# A minibinder on a LysR substrate-binding domain

The target, a LysR substrate-binding domain-containing protein from Eubacteriales, offers a surface of strands flanked by a phenylalanine-bearing helix and polar loops. A 69-residue minibinder covers it with two helices and a terminal strand that pairs with the target's backbone.

Target sequence: TNKDIKFNFNTASTTSDIIEGLKNRNYDIAFCSKIEKEANIDFTPVANQKLVLIVSLDHPLASKDSVNLRETITYPQIIFNEKSGLRPIIDNLFKKINEKPSISYEDEEDQVIAGLVAKNFGIAIVPYMNILNFLDVKSLDINYPSWERNFYIANLKDSYLSPAVREFKNFVITNYSKSQI

Starting binder: DRIQKFMDMIKEFIKKYFGSGDDDKEDDKDDDDDDDDEDDDERARLAEFIREIITWLIQKGGQLVITTN

The structures are computed, as is every judgement that an edit strengthens, weakens or preserves binding. Each candidate is made from the working design, the best so far, and compared with it. Edited residues always belong to the binder.

## The paired strand and neighbouring helices

The first candidate changes Phe13 to Ile and Thr67 to Asn. Phe13 rests on target Phe171, while Thr67 pairs with the backbone of target Lys6 and touches Tyr27. Predicted binding is essentially unchanged, and neither edit is kept. Asn67 preserves both contacts. Ile13 has no steady partner, but binder Ile50 now meets Phe171, perhaps compensating.

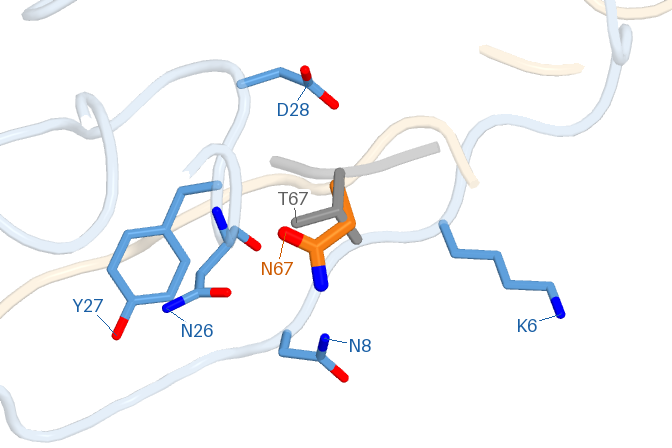
Thr67 to Asn near target Lys6, Tyr27 and Asp28, with the old side chain gray, the new one orange and target residues blue. Only one of the repeated predictions is pictured each time, with dashes for its possible hydrogen bonds; some don't hold up in repeat predictions, and the text doesn't count them.

Ile58 to Gly comes with Gln63 to Glu. Ile58 lies against target Phe31 and Phe151; Gln63 pairs with target Asn10 and touches Ser13, Ile18 and Cys32. The modelled interaction gets weaker, and the pair is dropped. No reliable pose emerges. Lost hydrophobic packing or a partly buried charge could be responsible.

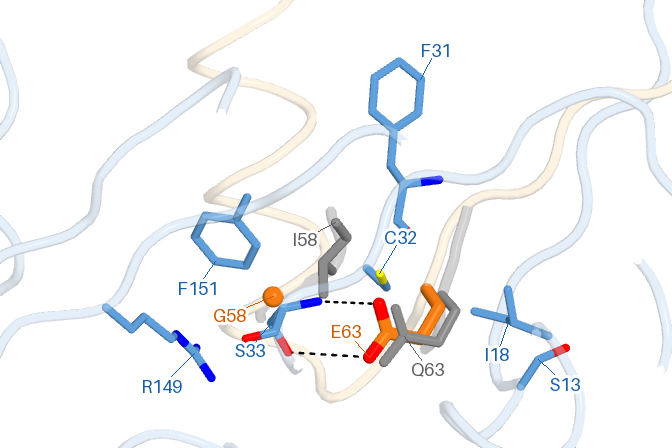
Ile58 to Gly and Gln63 to Glu, with target Ile18, Phe31, Cys32 and Phe151.

Thr55 to Gly and Ile58 to Met alter two second-helix residues that touch target Phe151. Predicted binding holds level, so the working design stays. The binder shifts, and Met58 reaches target Gln49, Arg149 and Phe151, possibly making up for Gly55, which has no lasting contact.

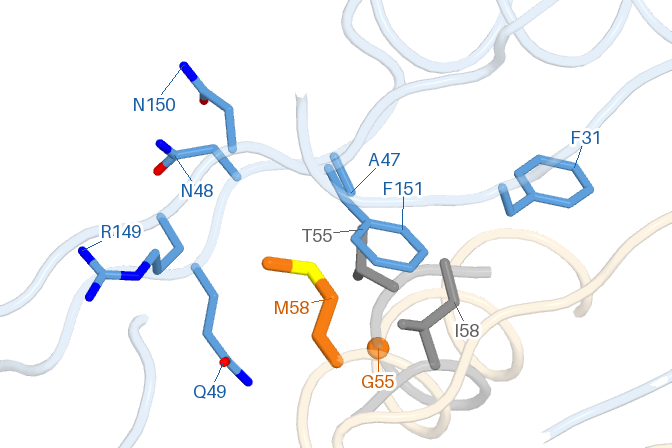
Thr55 to Gly and Ile58 to Met, with target Gln49, Arg149 and Phe151.

Ser20 to Ala affects a loop residue touching target Asn2. The modelled interaction is about as strong, and the edit is left behind. Ala20 makes no steady contact, suggesting that this peripheral site contributes little.

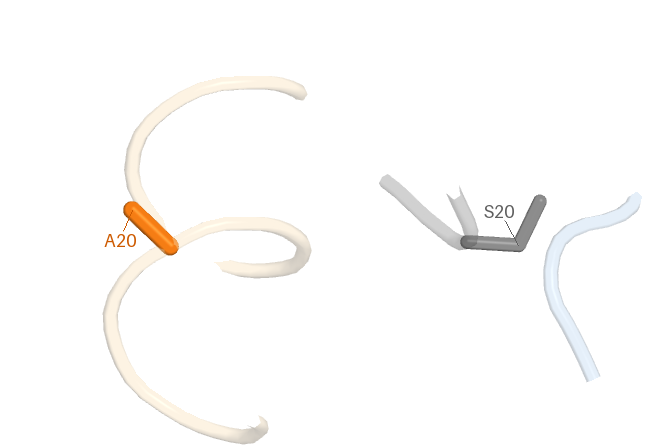
Ser20 to Ala, with the old binder laid onto the new pose and no target residue close enough to draw.

Ile58 to Val shortens the side chain lying against target Phe31 and Phe151. Predicted binding is much the same, and Ile58 stays. Valine retains only Phe151, so reaching Phe31 from here appears dispensable.

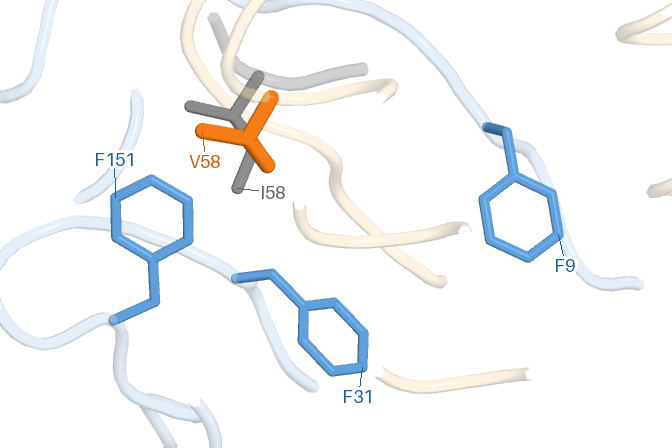
Ile58 to Val beside target Phe31 and Phe151.

Ile10 to Leu accompanies Thr67 to Lys. Ile10, in the first helix, touches target Phe7 and Phe168; Thr67 meets target Lys6 and Tyr27. The pair is predicted to improve binding and enters the working design. Leu10 keeps only Phe7, and Lys67 only the backbone bond to Lys6. These contacts do not explain the gain, and neither edit can be credited alone.

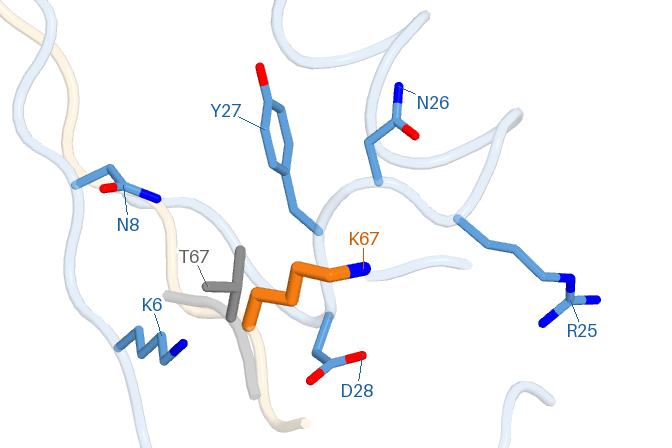
Thr67 to Lys near target Lys6, Tyr27 and Asp28.

Another candidate combines Glu52 to Gln with Ile66 to Met. Glu52 hydrogen-bonds to target Asn130. Ile66 pairs with target Asp28 and Ile29, its side chain among Ile5, Phe7, Phe31 and Phe168. The edits are predicted to impair binding and are discarded. The pose is uncertain: glutamine may be a poorer hydrogen-bond acceptor, or flexible methionine may fit less well than a branched residue.

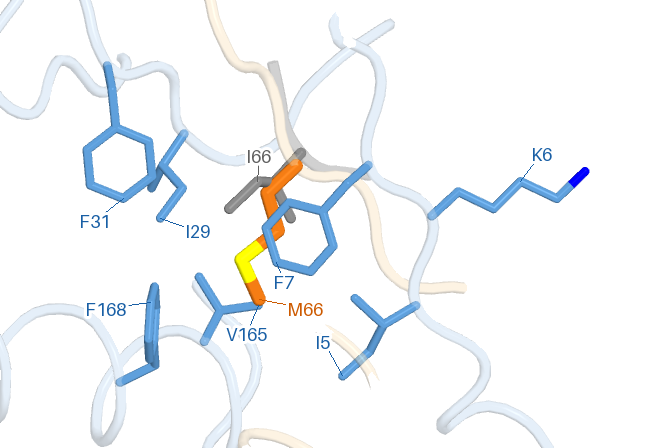
Ile66 to Met among target Phe7, Ile29, Phe31 and Phe168.

## The helices against the aromatic face

Ile54 to Leu moves the branch point of a second-helix side chain resting on target Phe31 and Val172. The modelled interaction weakens, and Ile54 remains. Leucine keeps Phe31 but loses Val172, and binder Thr55 leaves target Gln49. The two residues are equal in size, so shape probably matters here.

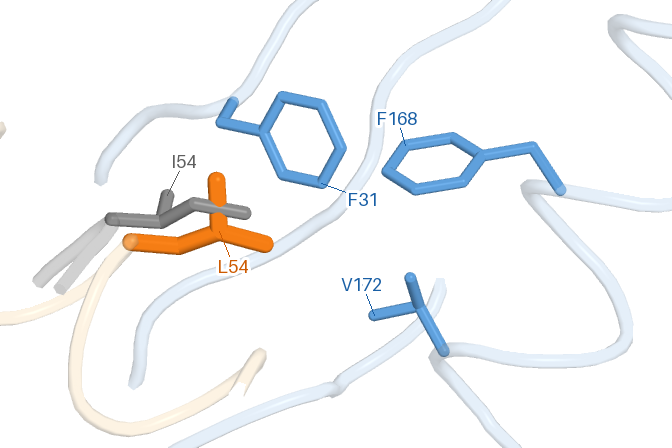
Ile54 to Leu with target Phe31, Phe168 and Val172.

Phe13 to Tyr and Ile50 to Gln edit residues that both touch target Phe171, with Phe13 also reaching Phe168. Predicted binding falls sharply, and both edits are set aside. No dependable pose is found. Each puts a polar group against aromatic rings, where it may shed water without finding a hydrogen-bond partner.

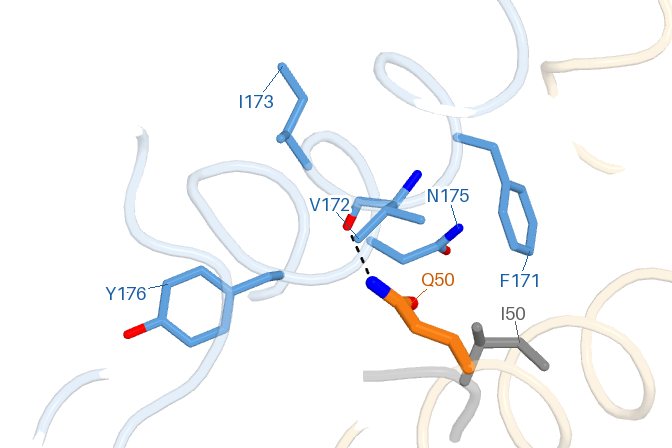
Ile50 to Gln near target Phe171, Val172 and Asn175.

Leu10 to Phe and Ala47 to His enlarge residues touching target Phe7 and Phe171, respectively. The modelled interaction is comparable, and the working design stands. Both contacts survive, and His47 hydrogen-bonds to target Glu167. However, the binder shifts and its Phe13, Ile14 and Phe18 lose aromatic contacts, which may cancel any benefit.

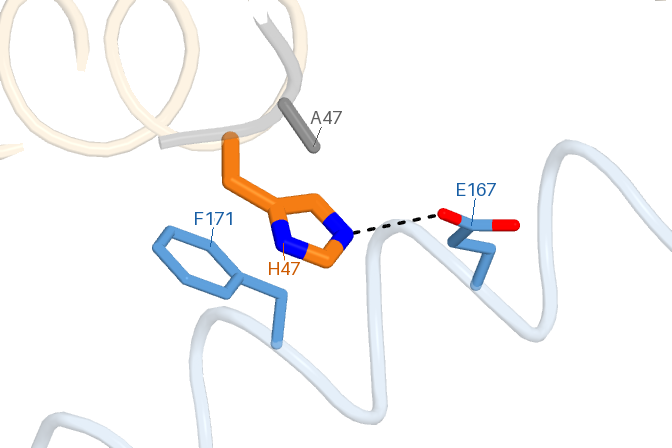
Ala47 to His with target Glu167 and Phe171, the old binder laid onto the new pose.

Leu57 to Met replaces a second-helix residue lying on target Phe9. This is predicted to impair binding and is not kept. The binder's placement becomes uncertain; leucine's compact branch may hold it more firmly than a flexible chain does.

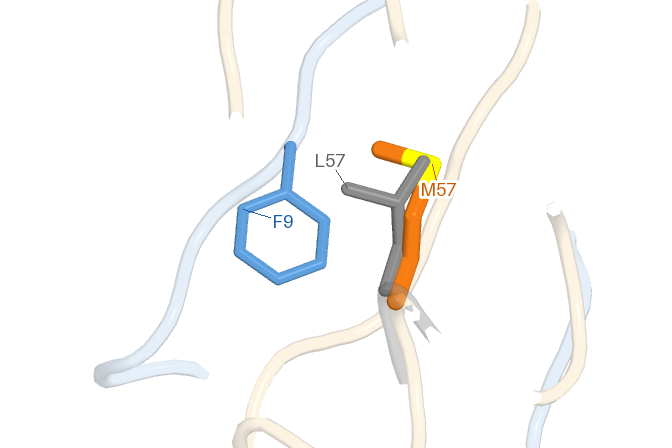
Leu57 to Met beside target Phe9.

Ile58 to Pro returns to the contact with target Phe31 and Phe151, near the end of the second helix. The modelled interaction gets stronger, and Pro58 joins the working design. Proline touches only Phe151, and the pose shifts: binder Leu10 moves from target Phe7 to Phe9, and Ile50 gains target Phe168. Valine also kept only Phe151, with no predicted gain, so proline's backbone constraint is the likelier cause.

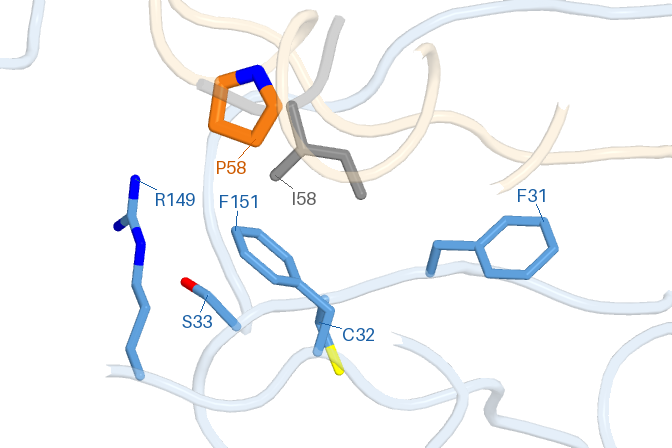
Ile58 to Pro with target Phe31, Arg149 and Phe151.

Leu46 to Val and Pro58 to Phe change the residues resting on target Phe171 and Phe151, respectively. The modelled interaction becomes much weaker, and the working design is retained. No trustworthy pose results. Phenylalanine removes proline's constraint and may crowd the site, while valine is shorter and less suited to a helix.

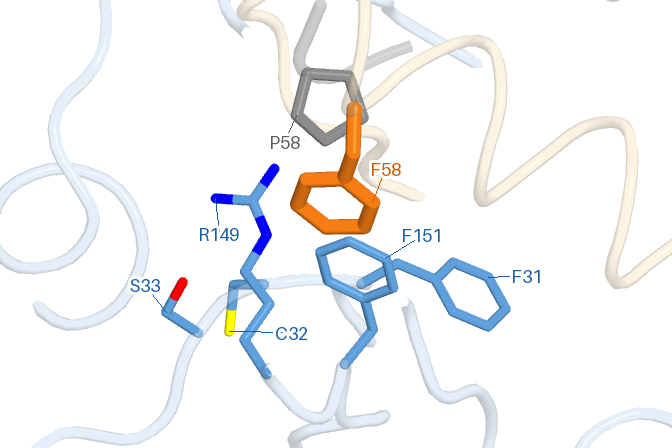
Pro58 to Phe near target Phe31, Arg149 and Phe151.

Ile54 to Thr alters a residue now sitting against target Phe31 and Phe151. It is predicted to impair binding severely and is dropped. The model settles on no clear pose. Threonine branches like isoleucine but is smaller and polar, so this site probably needs hydrophobic bulk as well as shape.

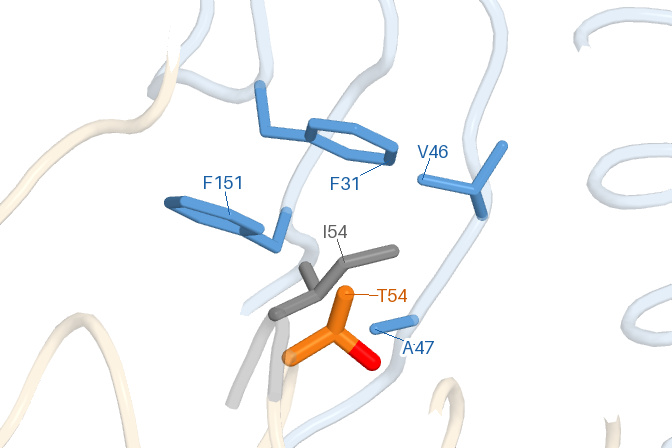
Ile54 to Thr among target Phe31, Val46, Ala47 and Phe151.

Arg51 to Leu is paired with Leu57 to Asn. Arg51 lies along target Ala47 and Tyr176, and Leu57 now touches target Thr11. Predicted binding drops steeply, and neither edit is carried forward. With the pose unresolved, the loss of arginine's reach and the loss of leucine's nonpolar surface are both plausible causes.

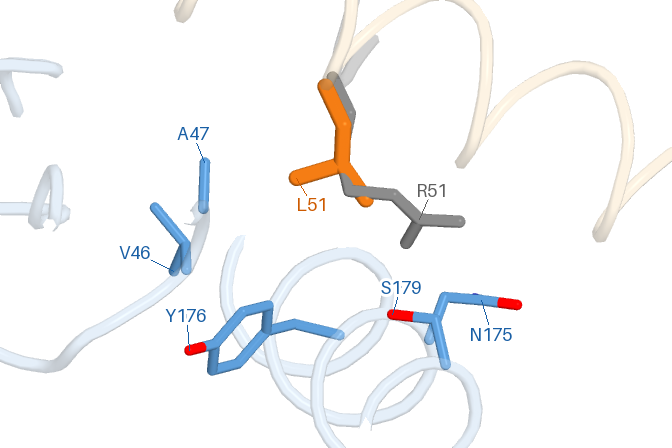
Arg51 to Leu near target Val46, Ala47 and Tyr176.

## The target's edge strand and central phenylalanines

Lys15 to Glu comes with Ile66 to Leu. Lys15, in the first helix, has no steady target partner; Ile66 sits among target Phe7, Phe9, Ile29 and Phe168. The pair is predicted to improve binding greatly and is adopted. Leu66 keeps the same contacts. Glu15 touches target Lys6 and Phe7 and hydrogen-bonds to the Phe7 backbone, while binder Lys11 gains bonds to Phe7 and Asn8. An acid may suit the neighbourhood of Lys6 better than another lysine, although leucine's fit could also contribute.

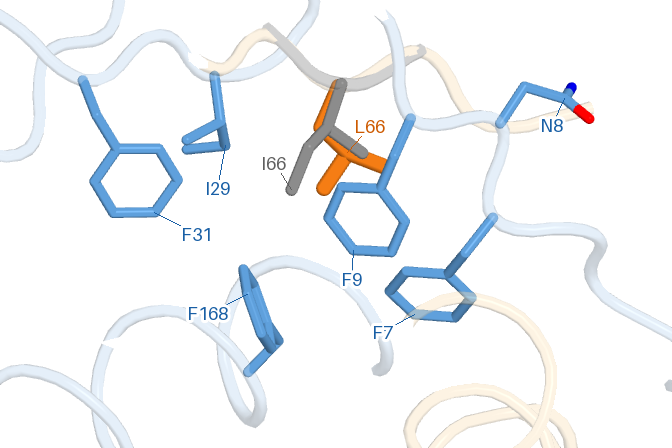
Ile66 to Leu among target Phe7, Phe9, Ile29 and Phe168.

Ile54 to Leu is tried in this new setting, where isoleucine touches target Phe31 and Phe151. The modelled interaction gets far weaker, and Ile54 stays. Leucine trades Phe151 for target Ala47, and binder Arg51 loses target Tyr176. Again, moving the branch seems to disturb neighbouring contacts.

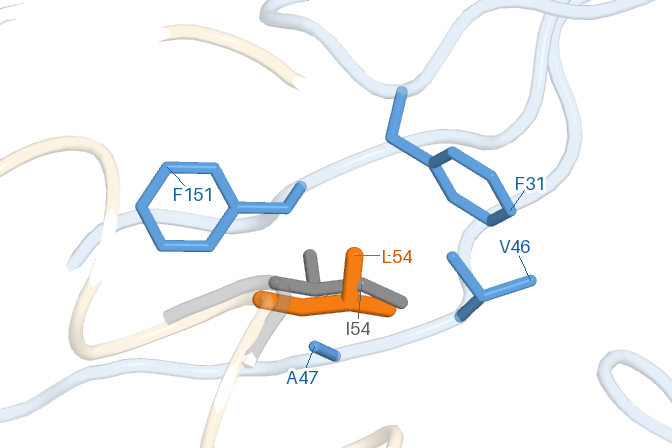
Ile54 to Leu with target Phe31, Ala47 and Phe151.

## The assembled interface

The best design carries Ile10 to Leu, Lys15 to Glu, Ile58 to Pro, Ile66 to Leu and Thr67 to Lys, and is predicted to bind far better than the start.

Final binder: DRIQKFMDMLKEFIEKYFGSGDDDKEDDKDDDDDDDDEDDDERARLAEFIREIITWLPQKGGQLVLKTN

Its confidently modelled interface has the strand pairing shifted by two residues. Binder Lys67 now pairs with target Asn8 instead of Lys6 and forms a salt bridge with Asp28.

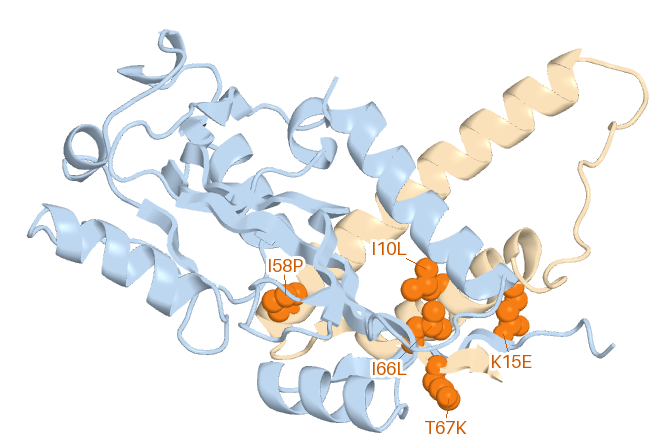
The final complex, target pale blue and binder pale orange, with side chains that differ from the start as orange spheres.

## What the surface asks of a binder

The predictions favor a strand, binder residues 63 to 69, that pairs with the target's backbone and sets Leu64 and Leu66 among its phenylalanines. On the second helix they favor isoleucine at 54, against target Phe31 and Phe151, with leucine at 57 and proline at 58. Nonpolar residues at 46 and 50 cover target Phe171. Around this core, the favored design places Glu15 near target Lys6 and Lys67 by Asp28, although each arrived with a partner edit.

The predictions argue against leucine or threonine at 54 and methionine at 57. Less certainly, because the edits came in pairs, they discourage polar residues on the aromatic face, glycine or phenylalanine at 58, and methionine at 66.